Fitting a Minibinder to a YebG Family Protein

The starting design is a 94-residue minibinder that lays its second and third helices against a mostly helical surface of its target, a YebG family protein from Shewanella. Every structure and every change in binding described here is computed, and none is confirmed by measurement.

Target sequence: MTFTSKKEADAYDKMLDIADNLIPFIQKAELGIDESLSERLAFYFANNKDELTNLLKGVVQVNSTPTNQTAAKKVTKKAEAAE

Starting binder sequence: SEEEKRRLTAELDELQVEFSEIFAEIMLVAPPPIAEIFRRVRAVYLRVANTAKESGEGLEEARDYAARINEKARKLLPYFKKRAAREAAEANHN

Predicted complex (target, then binder):
């Protein structure tokens, strides 16, 4: 419970920073959009930063990991069994 | 120490009063989806502060968290207020 509360608290702390930075970033584009929309977009992106980060990296979907994933999965499973 | 815990609790109480004032302004001027986000922020904020005050543990961390959230909320408020002021000025010209 305490760990979950700390994680949630940290997430909101970071989300507010990201939104504060994104508002002027979006407004700088001068898209002719309503200021309310700029603010809503900033908070939408801030609340979804992990997904947005992946999109910005160009990671659409990577299915080319089965061989390496199998090796990594086997190592992880071995570590669990050893414990 | 007991004196340090009383001091931190008093600081937390002051921060909660300040946050309540900032929050009230946000509810008046922020777009509805953002107001809803801030309701969730407030719920977590109060849980952090009240848990620390009730247990007597983590008071310094809770005080620091509350201070950071207050500062960030205060920094964001002008964006919402700038829009509201512009709309009021436009209404006066019509």
């Amino acid at each position: 419970m305490t760990f979950t509360s700390k994680k949630e608290a940290d997430a909101y702390d970071k989300m507010l920073d990201i939104a504060d930075n994104l508002i002027p970033f979006i407004q700088k584009a001068e898209l002719g959009i309503d200021e309310s929309l700029s603010e809503r977009l900033a908070f939408y992106f801030a609340n979804n930063k992990d997904e947005l980060t992946n999109l910005l990296k160009g990671v659409v979907q990577v299915n080319s990991t089965p061989t390496n994933q199998t090796a990594a999965k086997k190592v992880t499973k071995k570590a669990e069994a050893a414990e | 120490s007991e004196e340090e815990k009383r001091r931190l609790t008093a600081e937390l109480d002051e921060l909660q009063v300040e946050f309540s004032e900032i929050f009230a302004e946000i509810m008046l001027v922020a777009p509805p989806p953002i107001a809803e986000i801030f309701r969730r922020v407030r719920a977590v904020y109060l849980r952090v502060a009240n848990t620390a005050k009730e247990s007597g543990e983590g008071l310094e961390e809770a005080r620091d968290y509350a201070a950071r959230i207050n500062e960030k909320a205060r920094k964001l408020l002008p964006y919402f207020k700038k829009r509201a002021a512009r709309e009021a000025a436009e209404a006066n010209h019509n």

The binder's Pro31, in a loop, rests on target Ser36 and Arg40. Along helix 2, binder Ile34, Ile37 and Phe38 gather around target Phe43, binder Arg40, Val41 and Val44 cover target Tyr12, and binder Arg47 pairs with target Glu8. On helix 3, binder Tyr65 meets target Ala9, while binder Ile69 and Leu76 lie against target Leu16. The same helix presents Arg68, Lys72 and Lys75 to an acidic stripe of target Asp13, Asp17 and Asp20. Further along, binder Tyr79 touches target Ile23, and binder Arg83 reaches target Glu35 and Ser36.

Problem: Does the I37L design hold on to the target more tightly?

Solution: Seemingly not; its predicted grip stays similar. On helix 2, leucine lies against target Met15 and Phe43 just as isoleucine does. The two are equally large and differ in branching, so this spot appears to accept either hydrophobic shape. The starting design stays.

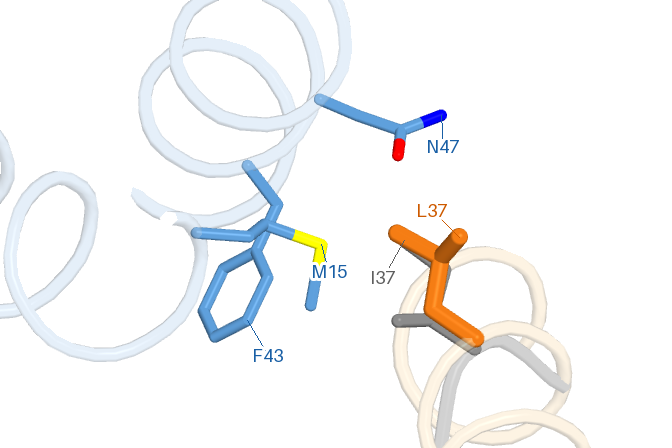
I37L beside target Met15, Phe43 and Asn47, with the old side chain in gray, the new one in orange and target residues in blue. Here and below, any dashes link polar atoms that lie close in one sampled model; a bond that most other predictions lack is treated as absent in the text.

Problem: Is R68M together with K75L favourable or unfavourable for binding?

Solution: Strongly unfavourable, by prediction. On helix 3, binder Arg68 forms a salt bridge with target Asp13, and binder Lys75 with target Asp20. Methionine and leucine carry no charge and only graze those aspartates. Losing the charge pairing probably explains the drop, though each swap's share is unknown. Neither is kept.

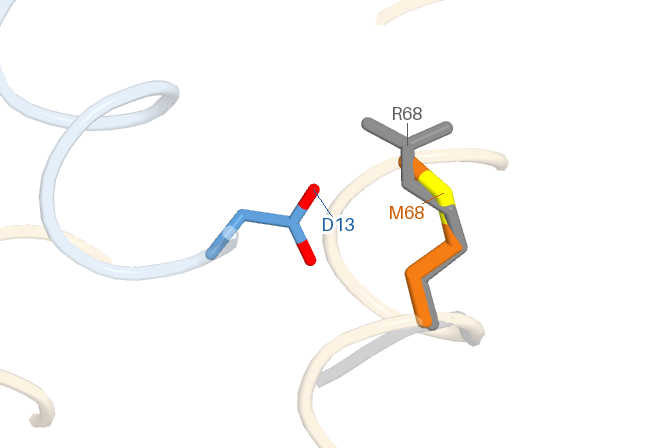
R68M beside target Asp13.

Problem: In the computational model, does L76K tighten or loosen the complex?

Solution: It loosens the modelled complex greatly. Binder Leu76 nestles against target Leu16, Asp20 and Phe43, whereas lysine offers only a salt bridge to Asp20. Binder Ile69 also loses target Leu16, and binder Phe80 loses target Phe43. A new charge pair seems poor compensation for disturbing a hydrophobic cluster, and leucine stays.

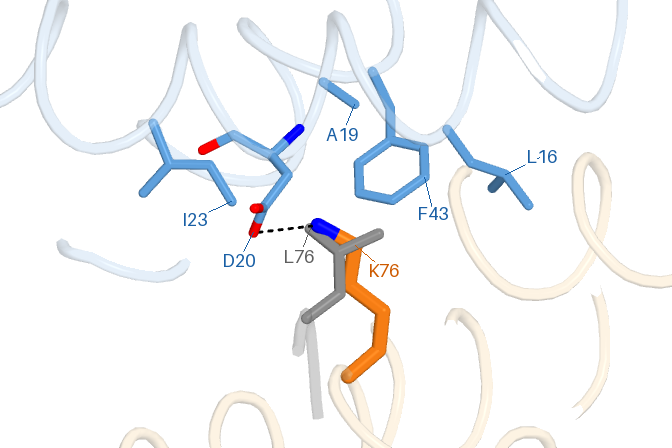
L76K among target Leu16, Ala19, Asp20, Ile23 and Phe43.

Problem: Assuming the R47H design were built, would it beat the best design so far at binding?

Solution: Probably not; they are predicted to be even. Binder Arg47, on helix 2, gives up its salt bridge with target Glu8, and histidine hydrogen bonds to target Ser5 instead. One polar contact may stand in for the other. Arginine is retained.

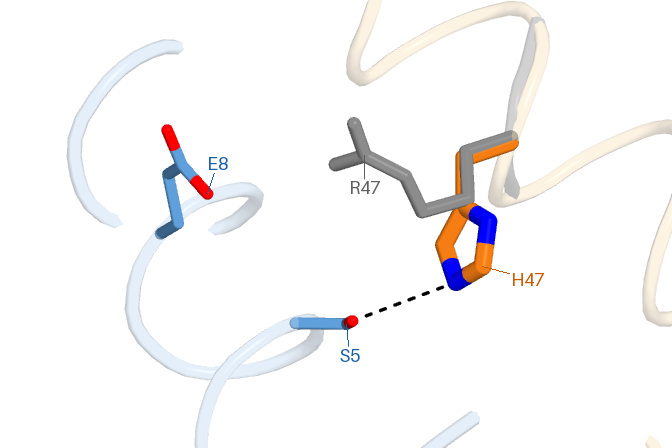
R47H near target Ser5 and Glu8.

Problem: Is binding to the target worse or better with Y65F?

Solution: Worse, in the prediction. Phenylalanine still rests on target Ala9, but without tyrosine's hydroxyl it loses the hydrogen bond to that residue's backbone. The salt bridge between binder Lys72 and target Asp17 disappears too. Either loss could contribute, and tyrosine stays.

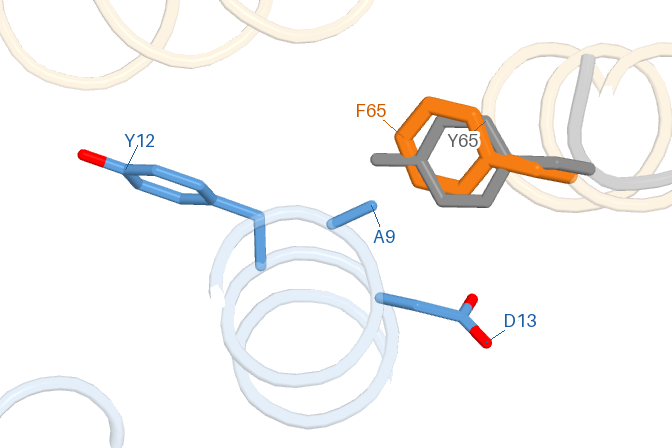
Y65F with target Ala9, Tyr12 and Asp13.

Problem: Does a design with I34T and R83K hold the target more tightly?

Solution: Seemingly not; its predicted grip is far looser. Beforehand, binder Ile34 touches target Glu39, Arg40 and Phe43, and binder Arg83 touches target Glu35 and Ser36. Afterwards the binder cannot be placed reliably, so there are no new contacts to read. Polar threonine may suit the patch poorly, or lysine may be a poor substitute for arginine. Both swaps are dropped.

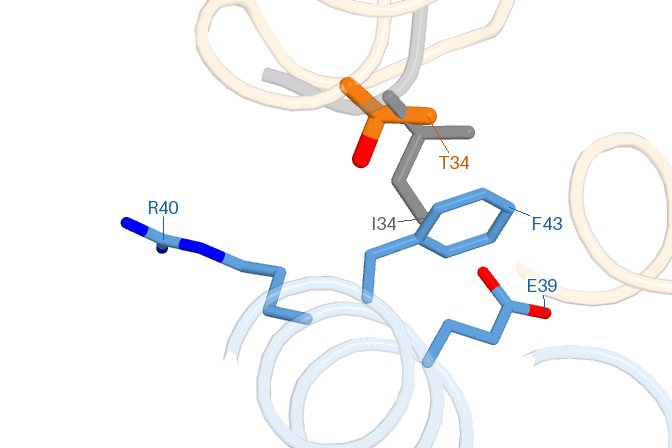
I34T with target Glu39, Arg40 and Phe43.

Problem: Is I34V favourable or unfavourable for binding?

Solution: Favourable, as computed. Valine, one carbon smaller, still meets target Arg40 and Phe43 but no longer touches Glu39. A compact hydrophobic side chain may fit more comfortably at this end of helix 2, beside a charged target residue. This becomes the best design so far.

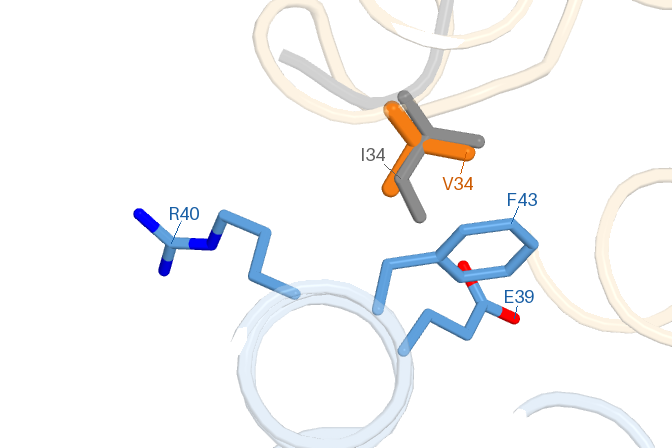
I34V with target Glu39, Arg40 and Phe43.

Problem: In the model, do T51E and Y79M together tighten or loosen the complex?

Solution: They tighten the modelled complex. Binder Thr51, on helix 2, has no lasting contact, while glutamate reaches target Ser5 with a hydrogen bond. On helix 3, flexible methionine takes over tyrosine's contact with target Ile23. Elsewhere, binder Lys75 settles against target Asp20 and binder Arg83 against target Glu39, while binder Arg47 loses a hydrogen bond to target Ser5 and binder Leu76 leaves target Leu16. Neither swap can be credited alone, and both are carried forward with Val34.

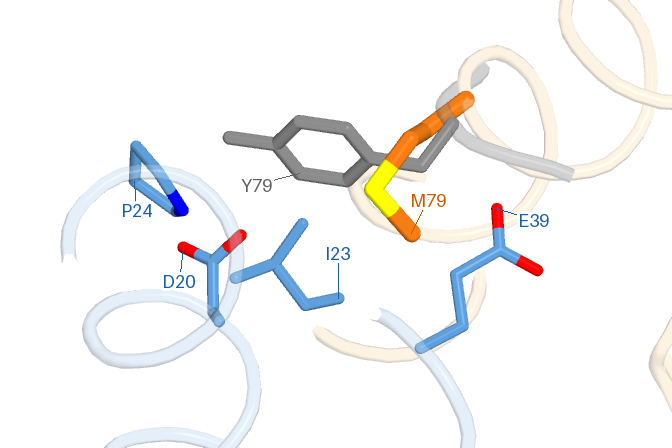
Y79M near target Asp20, Ile23, Pro24 and Glu39.

Problem: If a design with M79H and R83Y were built, would it beat the best design so far?

Solution: Probably not; it is expected to fall far short. Histidine still touches target Ile23. Binder Arg83, however, lies along target Glu35, Ser36 and Glu39 and forms a salt bridge with the last, while tyrosine keeps only Ser36. Removing a positive charge from this acidic patch is a plausible cause, though the more polar residue at 79 may also matter. Neither swap is kept.

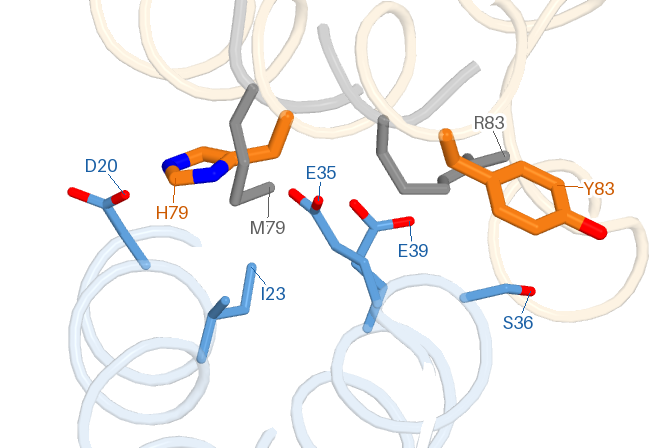
R83Y and M79H with target Asp20, Ile23, Glu35, Ser36 and Glu39.

Problem: Is binding worse or better with P31S?

Solution: Much worse, by prediction. Binder Pro31 now lies against target Ser36, Glu39 and Arg40, and serine holds on to Arg40 alone. Proline's ring provides a compact nonpolar surface and restrains the backbone, and the loop may depend on both. Proline stays.

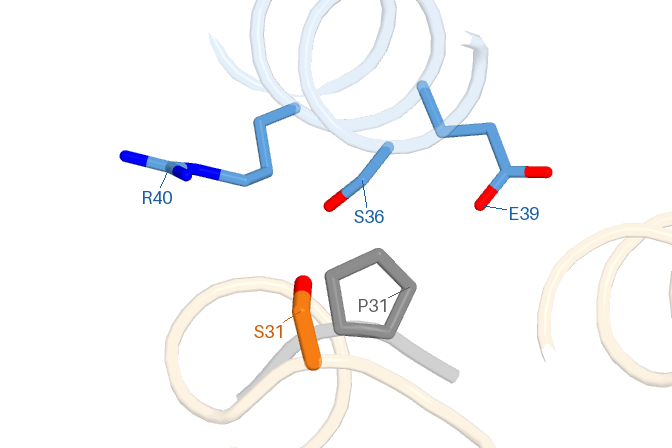
P31S beside target Ser36, Glu39 and Arg40.

Problem: Does the design carrying K72Y and R83L grip the target more tightly?

Solution: Seemingly not; its computed grip weakens sharply. Binder Lys72 forms salt bridges with target Asp13 and Asp17, hydrogen bonds to the Asp13 backbone and leans on target Leu16, while binder Arg83 pairs with target Glu39. The altered binder has no trustworthy placement, so blaming the loss of positive charge is an inference from the old contacts alone. Both swaps are discarded.

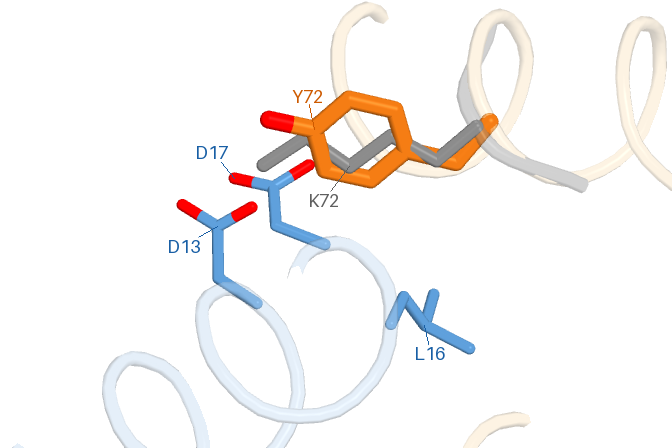
K72Y laid onto the earlier design's pose, with target Asp13, Leu16 and Asp17.

Problem: Is V34I favourable or unfavourable for binding?

Solution: Unfavourable, in the model. The restored isoleucine touches target Glu39 and Phe43, where valine touches target Arg40 and Phe43. Binder Pro31 and Arg83 also lose their packing against Glu39, suggesting that the extra carbon crowds them. Valine is preferred in both directions of this swap, and it stays.

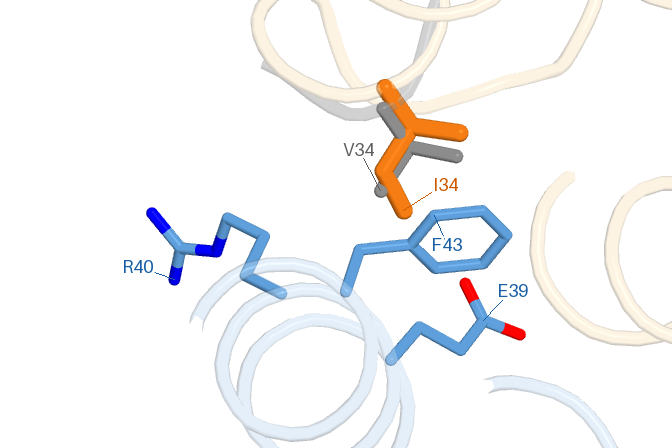
V34I with target Glu39, Arg40 and Phe43.

Problem: In the computational model, does P78G tighten or loosen the complex?

Solution: It tightens the modelled complex. Neither residue at this helix 3 position makes a persistent contact with the target, so direct contacts do not explain the gain. Proline tends to strain a helix, and removing it may let this one settle. In keeping with that idea, binder Leu76 regains target Leu16, although binder Pro31 loses target Glu39. Gly78 joins the best design so far.

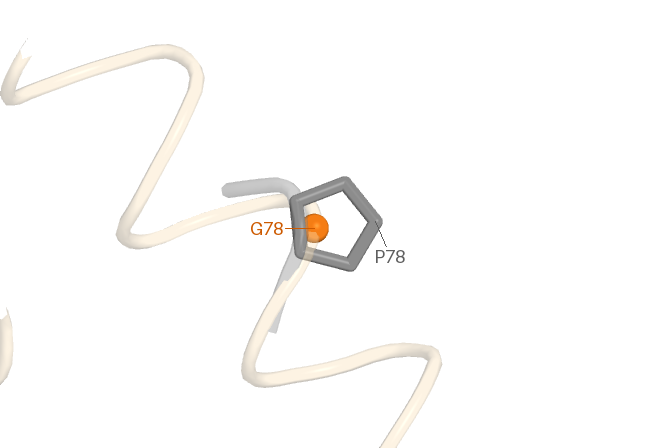
P78G, with no target residue close enough to be drawn.

Problem: Assuming the M79K design were built, would it bind better than the best design so far?

Solution: Probably not; the prediction puts them about level. Methionine's contact with target Ile23 gives way to a salt bridge with target Asp20 and a hydrogen bond to its backbone. This position seems able to trade hydrophobic contact for polar contact at little cost. Methionine remains.

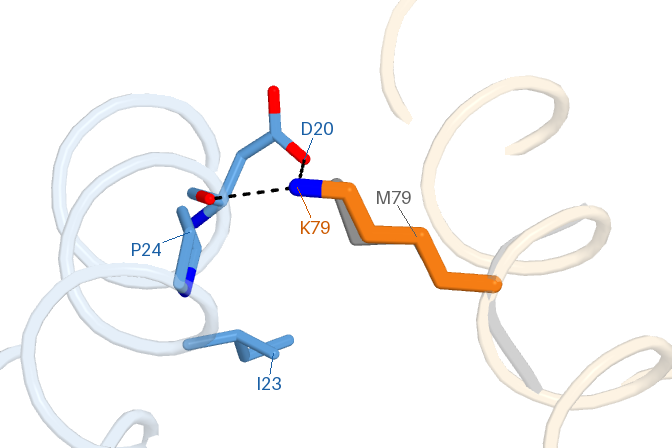
M79K near target Asp20, Ile23 and Pro24.

Problem: Is binding to the target worse or better with P31H?

Solution: Worse, as predicted. Histidine keeps proline's contacts with target Ser36 and Arg40 and even adds a hydrogen bond to Ser36, so the contacts do not account for the decline. Taken with the serine result, it suggests that proline's shaping of the loop matters. The swap is dropped.

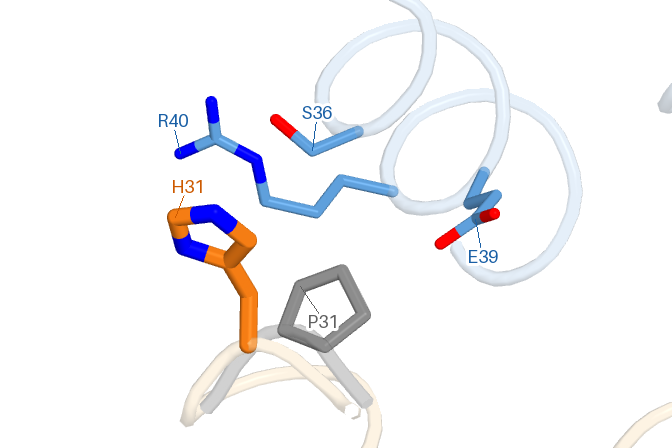
P31H beside target Ser36, Glu39 and Arg40.

Problem: Does a binder with R40P and Y65W hold on to the target more tightly?

Solution: Seemingly not; its modelled grip is much the same. Binder Arg40, on helix 2, lies against target Tyr12, which proline only brushes. Tryptophan at 65 keeps tyrosine's packing and backbone hydrogen bond with target Ala9 but leaves target Asp13, and binder Lys72 loses its hydrogen bond to the Asp13 backbone. Unlike phenylalanine, tryptophan has a side-chain hydrogen bond donor, which may explain the tolerance, although the swaps could be offsetting each other. Neither is adopted.

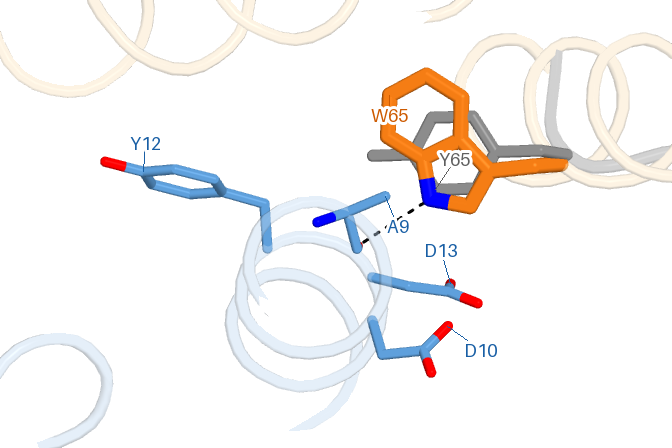
Y65W with target Ala9, Asp10, Tyr12 and Asp13.

Problem: Is R47K favourable or unfavourable for binding?

Solution: Neither; it looks neutral in the prediction. Lysine keeps the positive charge but loses the salt bridge with target Glu8, only skimming that residue and target Ser5. As with histidine here, the bridge appears dispensable. Arginine stays.

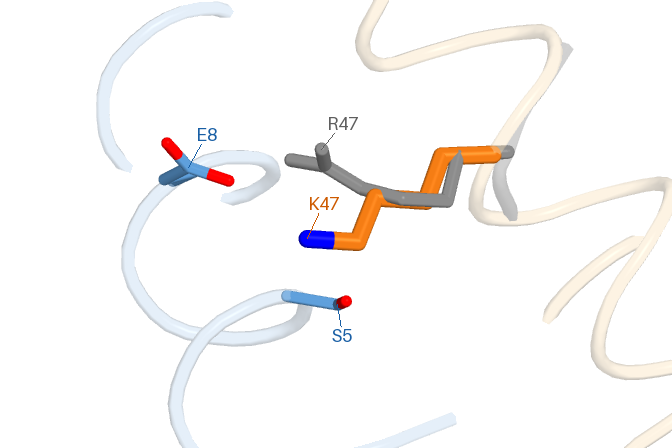
R47K near target Ser5 and Glu8.

The best design overall carries I34V, T51E, P78G and Y79M. It is predicted to bind far better than the starting design, and its interface is modelled with confidence.

Final binder sequence: SEEEKRRLTAELDELQVEFSEIFAEIMLVAPPPVAEIFRRVRAVYLRVANEAKESGEGLEEARDYAARINEKARKLLGMFKKRAAREAAEANHN

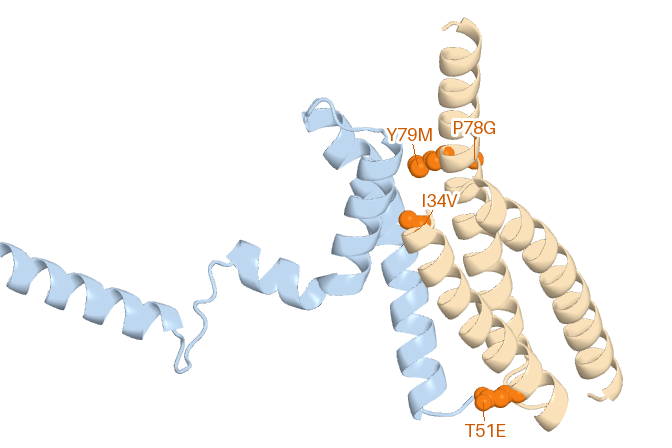
The whole final complex, with the target in pale blue, the binder in pale orange and the side chains that differ from the start as orange spheres.

Against this target, the predictions favour a hydrophobic centre flanked by positive charge. Binder Val34, Ile37, Phe38, Ile69, Leu76 and Phe80 cover the patch around target Leu16 and Phe43. Position 34 does best with compact valine, 37 accepts leucine or isoleucine, and 76 strongly prefers leucine to lysine. Binder Arg68, Lys72, Lys75 and Arg83 answer target Asp13, Asp17, Asp20 and Glu39 and are best preserved, although the evidence for each comes from paired swaps.

Around that centre, the predictions favour proline at binder position 31, an aromatic hydrogen bond donor at 65, and glycine over proline at 78. Binder Glu51 and Met79 help as a pair, though Glu51 has no steady contact in the final complex, and positions 47 and 79 leave some room for variety. The changes to avoid are putting charge into the hydrophobic centre, stripping it from opposite the acidic residues, and replacing the loop proline, even in exchange for a new hydrogen bond.